Recognizing the surface of an N-acetyltransferase with a helical minibinder

The site on this N-acetyltransferase poses a problem of mixed chemistry. An alanine-rich helix offers little side-chain relief, while nearby lie aromatic rings, a leucine and charges of both signs. A binder must cover the nonpolar surface without stranding polar groups away from water.

Target sequence: MPTIRDATPADAAACAAIYAPYVTDTVISFEAVAPDADAMAARIAAAHVWLVAEDGGRPVGFAYGGEFNPREAYRWSCSVSVYLEPGRRRTGAGRALYEALFARLADLGYRRAAAGITLPNDASVGLHTAMGFEPVGTFPRIGRKFDAWHDVAWMQRDLG

Starting binder, 66 residues: DLAERFAEVERLLEELLREHPDDPRVRAMRSKNRAAARDPEYMRASHDVFEQMVSELAARFGRRLR

Predicted starting complex, target first:
Amino acid sequence: MPTIRDATPADAAACAAIYAPYVTDTVISFEAVAPDADAMAARIAAAHVWLVAEDGGRPVGFAYGGEFNPREAYRWSCSVSVYLEPGRRRTGAGRALYEALFARLADLGYRRAAAGITLPNDASVGLHTAMGFEPVGTFPRIGRKFDAWHDVAWMQRDLG
Amino acid sequence: DLAERFAEVERLLEELLREHPDDPRVRAMRSKNRAAARDPEYMRASHDVFEQMVSELAARFGRRLR
């Protein structure tokens, strides 16, 4: 099983490589242009928590969390995301990353975690359900990518 | 002097934590400032993030570096 640890900017190239296909080949990320290693390093440094799953001395997945919304009333709510290289989705790495991430975000003082999931994505909905998230609602046709409209389902859980 | 800047940010964050002891934004900023102060590679990658944190302290919390 992979080891979970804090990311550092040295992990940026590996995280960028994991993330890029989600940007260029799918609607799972709504970004239009995949960040390069320098951009990813800045994101790792800026995140409230960024964890990597490491196997054989290299990152094979990552998860991060931080502010849900900058407005003051939201200061106890975070948003979370997890990304795995393709062969890792059925190995428990996503659960391991999220278990560690939620503990860290709760320790910071966050009380709720929210995740937005571009549909269809039964694997992500299944993972989030297994991790204790419940559905909040779906925004129909809220994003546009690859000349098509996409729905986003929102789910949330308590962190304590 | 960079070390002095990290130390001043630490002081400002400790003041904020006395007022907002459970605020995850302030606790996260403290954790990141400490990581940057201890790790040269983190520091290089995080220069713009440090300046954004300084700006956030001023804009959102009314705290400025001297």

All structures and outcomes here are computed predictions, not measurements. The binder faces the site with its second and third helices. Substitutions always refer to the binder, and each mutant is built on and compared with the running best, initially the starting design.

1. P24E+V49N alters two nonpolar contacts. Pro24, on the second helix, rests against the target's Trp76, Leu108, Gly109 and Tyr110, and Val49, on the third, covers target Ala42, Ala45 and Ala46. The modelled interaction gets much weaker, and no reliable binding mode emerges. Both new side chains would probably shed water without finding polar partners.

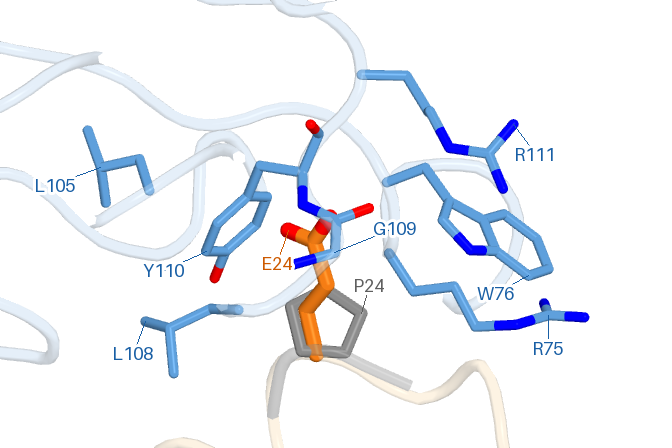
P24E overlaid on the earlier pose, with the old side chain gray, the new one orange, and target residues, including Trp76, Leu108 and Tyr110, blue. These views use one predicted model apiece and draw its polar contacts as dashes; a bond that most other predictions lack is treated as absent in the text.

2. P24R+R60P replaces the same proline along with third-helix Arg60, which forms a salt bridge to target Glu67 and a hydrogen bond to the backbone of target Pro70. The modelled interaction is far weaker, with the binder's placement uncertain. Arginine may fit poorly at position 24, while proline cannot keep the salt bridge and may distort its helix.

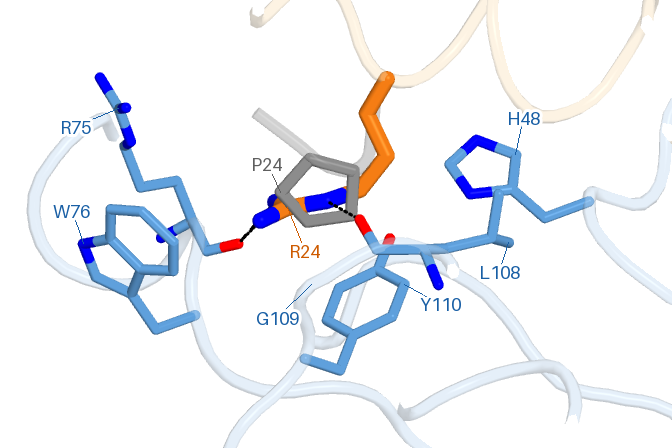
P24R near target Trp76, Leu108 and Tyr110.

3. A28P+A45S changes two binder alanines: Ala28 on the second helix touches target His48, and Ala45 on the third touches target Pro9. A large weakening of the modelled interaction follows, leaving no dependable pose. Proline lacks the amide hydrogen needed within a helix, and serine adds polarity to a nonpolar contact, so either could be responsible.

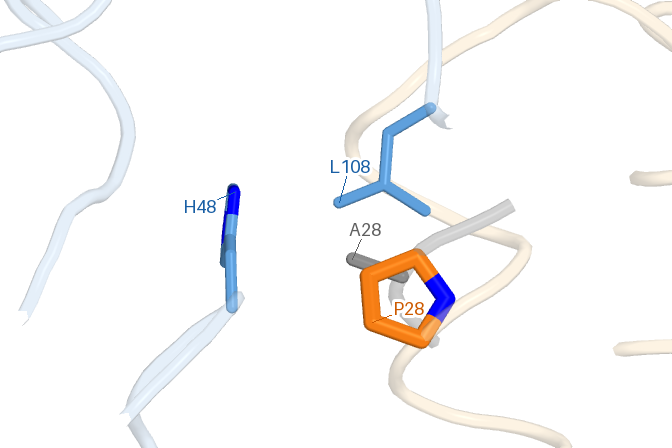
A28P beside target His48 and Leu108.

4. P24D+R25N substitutes Pro24 and its neighbor Arg25, which lies against target Glu67 and Arg75 and pairs with target Glu72. Again the modelled interaction weakens greatly and the complex is poorly defined. Aspartate is a likely mismatch for the aromatic patch, and short, neutral asparagine cannot form a salt bridge.

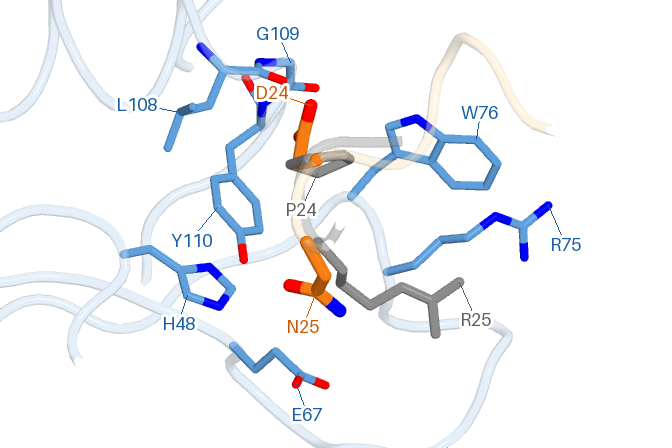
P24D+R25N overlaid on the earlier pose, near target Glu67, Arg75, Trp76 and Tyr110.

5. In A28F+K32S, the alanine facing target His48 is exchanged together with second-helix Lys32, which touches target Ala46 and hydrogen-bonds to its backbone. The modelled interaction becomes much weaker, without a trustworthy pose. The ring may be too bulky for the alanine's space, and serine too short to reach the target backbone.

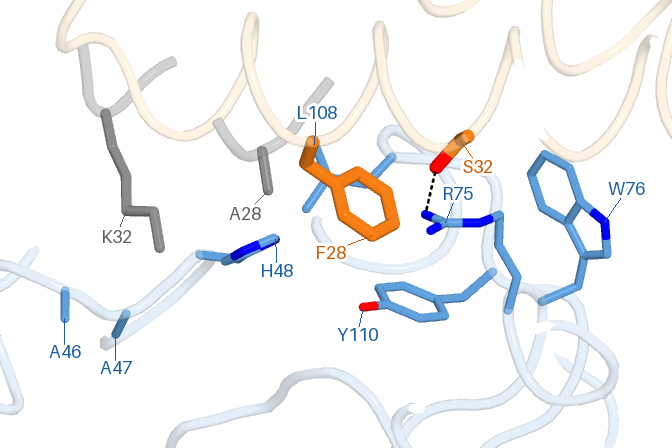
A28F+K32S near target Ala46, Ala47 and His48.

6. S46F+M53E changes the third helix, where Ser46 only grazes target Ala45 and Met53 has no lasting contact. The modelled interaction gets much stronger, and this mutant becomes the running best. Phe46 lies against target Pro9 and Ala41, and Glu53 against target Ala46. Binder Arg25 and Met29 now reach target His48, while binder Val49 loses target Ala45. Binder Lys32 leaves target Ala46, and now hydrogen-bonds to the backbone of target Ile44, Ala45 and Ala47. A ring covering exposed nonpolar surface plausibly helps, although neither substitution is tested alone.

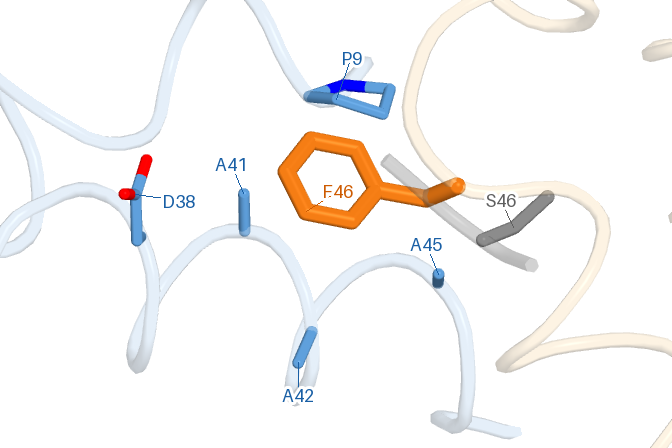
S46F beside target Pro9, Ala41 and Ala45.

7. D23E+K32F lengthens loop residue Asp23, which brushes target Arg75, and replaces Lys32, which adds contacts with target Ala47 and His48 to its backbone hydrogen bonds. The modelled interaction is much weaker, and no convincing pose is found. Phenylalanine has no side-chain donor for those carbonyls, making it the likelier cause.

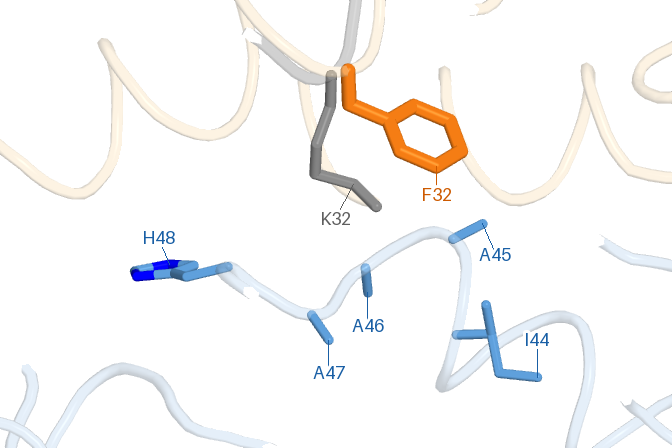
K32F near target Ile44, Ala45, Ala47 and His48.

8. R25K+E53V replaces Arg25, which touches target His48 and Arg75 and pairs with target Glu72, and Glu53, which meets target Ala46. The modelled interaction weakens sharply. Val53 keeps the alanine contact, but Lys25 retains only His48, and binder Lys32 slips off that histidine. Positive charge alone seems insufficient at position 25, where arginine's reach and flat guanidinium may matter.

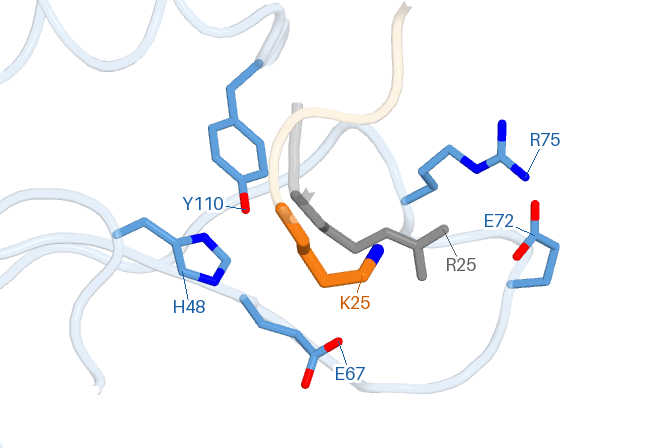
R25K among target His48, Glu72 and Arg75.

9. E53R+R60L reverses the charge beside target Ala46 and removes the arginine that pairs with target Glu67 and touches target Pro70. The result is a weaker modelled interaction. Arg53 takes over the salt bridge to Glu67, while Leu60 merely skims target Glu72. The relocated ion pair apparently does not compensate for the contacts given up.

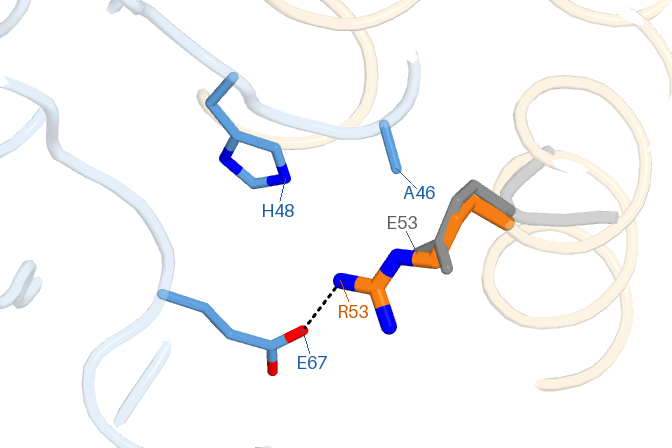
E53R near target Ala46, His48 and Glu67.

10. R27W+K32N exchanges two second-helix hydrogen-bond donors. Arg27 lies on target Leu108 and bonds to the backbone of target Asp107 and Leu108, while Lys32 bonds around target Ala45. The modelled interaction gets far weaker, and the binder has no well-defined position. Both target segments sit at helix ends, where free carbonyls suit long, positive side chains, a role neither replacement is likely to fill.

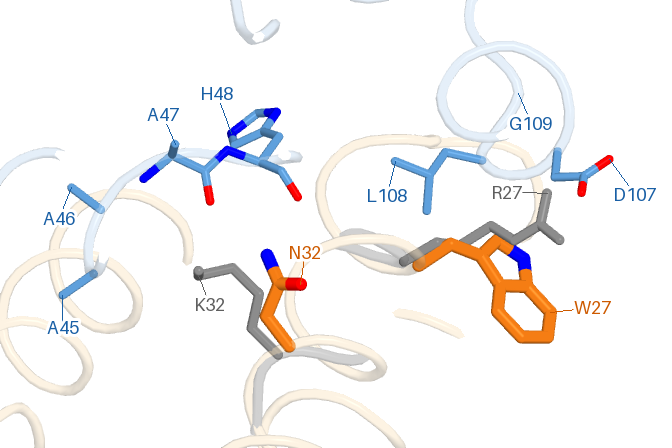
R27W+K32N overlaid on the earlier pose, near target Ala45, Ala47, Asp107 and Leu108.

11. F50K+E53N replaces third-helix Phe50, in marginal contact with target Ala45, and Glu53, on target Ala46. The modelled interaction weakens. Lys50 finds no steady partner and Asn53 hardly reaches the alanine. Binder Phe46 gains target Ala45, but binder Met29 loses target His48 and binder Val49 loses target Ala42, suggesting looser packing overall.

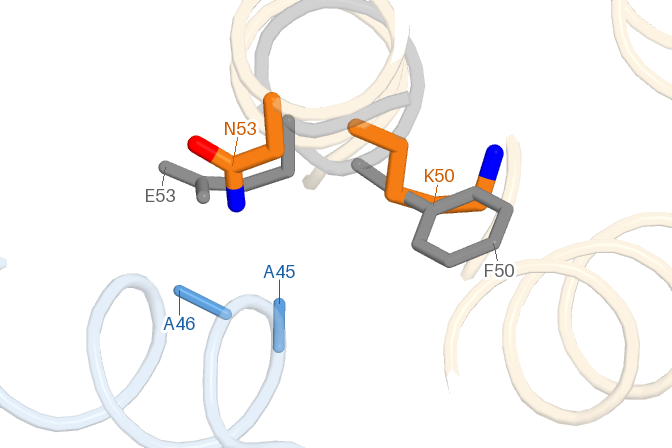
F50K+E53N beside target Ala45 and Ala46.

12. R25M+F46R removes the arginine paired with target Glu72 and the ring on target Pro9 and Ala41. This makes the modelled interaction much weaker. Met25, like lysine earlier, keeps only target His48. Arg46 leaves the ring's partners to touch target Ala45 and bond to its backbone, and binder Lys32 loses its own bond there. Small packing gains elsewhere seem unable to offset these losses.

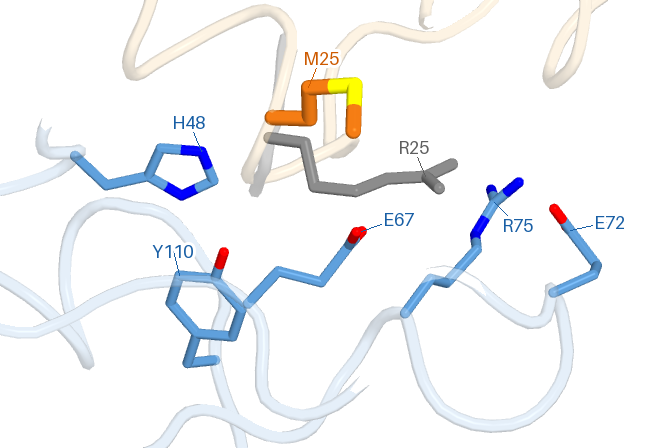
R25M among target His48, Glu72 and Arg75.

13. V9K+Y42W changes first-helix Val9, which makes no steady target contact, and third-helix Tyr42, which touches target Thr8 and Pro9. The modelled interaction is essentially unchanged, and the running best stands. Lys9 remains uninvolved, while Trp42 keeps Pro9 alone. Neighboring contacts shift, but the larger ring brings no evident advantage.

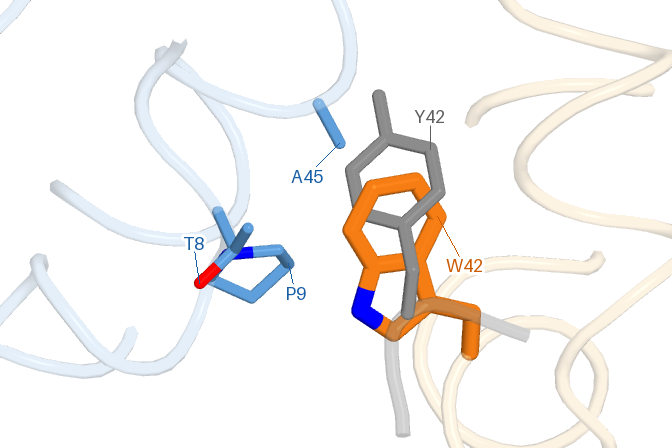
Y42W beside target Thr8 and Pro9.

14. P24A+E53R trims the proline in the target's aromatic patch and again reverses the charge beside target Ala46. The modelled interaction gets weaker. Ala24 keeps target Leu108, Gly109 and Tyr110 but loses Trp76, and Arg53 touches Ala46 without a salt bridge this time. The pose survives, unlike those of mutants with a charge at position 24, suggesting that this spot prefers compact nonpolar residues. Arg53 may share responsibility for the decline.

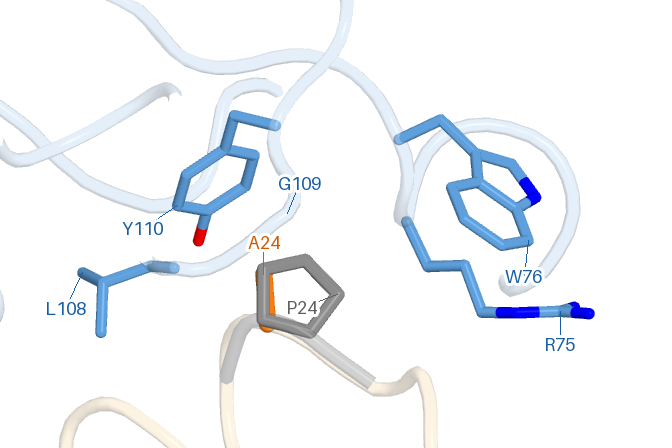
P24A near target Trp76, Leu108, Gly109 and Tyr110.

15. D22E+Y42I lengthens loop residue Asp22, which touches target Trp76, and replaces the tyrosine on target Thr8 and Pro9. The modelled interaction gets stronger, giving a new running best. Glu22 keeps Trp76 and Ile42 keeps Pro9. Binder Ala45 regains target Pro9, and binder Phe46 trades target Ala41 for Ile44 and Ala45, while binder Met29 loses target His48. The smaller isoleucine may let the helix settle closer, though the glutamate could also contribute.

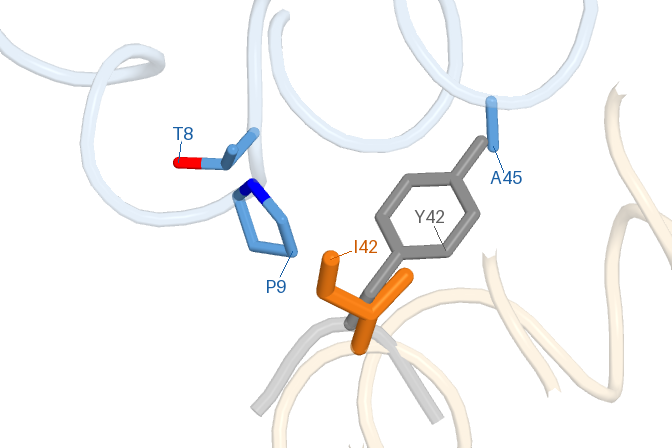
Y42I beside target Thr8, Pro9 and Ala45.

16. R27K+A28S replaces Arg27, bonded to the backbone of target Asp107 and Leu108, and Ala28, tucked against target His48 and Leu108. The modelled interaction becomes far weaker. Yet both replacements keep those contacts, and Ser28 adds a hydrogen bond to the His48 backbone. The contacts do not explain this result, although burying a hydroxyl may be costly.

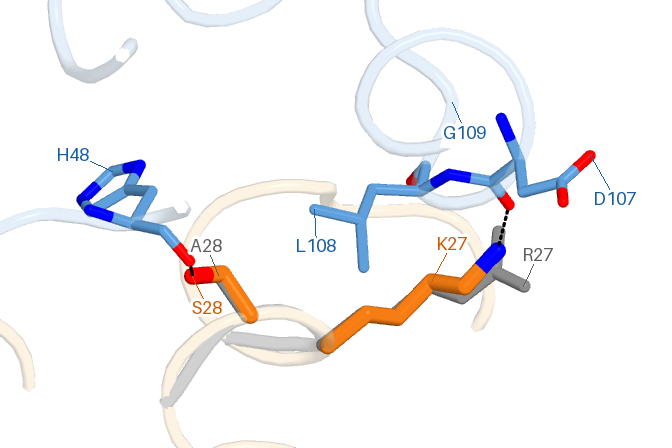
R27K+A28S near target His48, Asp107 and Leu108.

The best design overall is mutant 15, carrying D22E+Y42I+S46F+M53E. Its interface is confidently predicted, and its modelled interaction is much stronger than that of the starting design.

Final sequence: DLAERFAEVERLLEELLREHPEDPRVRAMRSKNRAAARDPEIMRAFHDVFEQEVSELAARFGRRLR

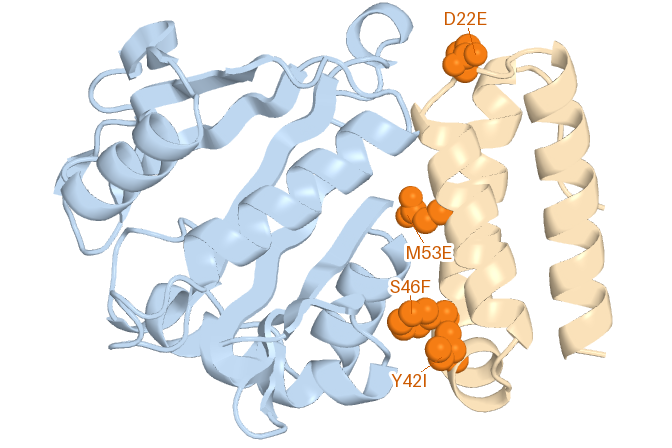
The whole final complex, with the target pale blue, the binder pale orange and side chains that differ from the start as orange spheres.

Because substitutions come in pairs, the preferences at individual positions are inferences. On the binder's second helix, the predictions favor Pro24 against the target's Trp76 and Tyr110, and a small Ala28 against target His48 and Leu108. Around these they favor long, positive side chains: Arg25 for target Glu72, and Arg27 and Lys32 for the backbone at the target's helix ends.

On the third helix, they favor nonpolar Ile42, Ala45, Phe46, Val49 and Phe50 across target Pro9 and the alanine-rich helix. The favored design also has Glu53 beside target Ala46, Arg60 paired with target Glu67, and loop residue Glu22 on target Trp76. The predictions argue against charge at position 24, bulk or polarity at 28, proline within the helices, and loss of the long donors, even by exchanging arginine for lysine.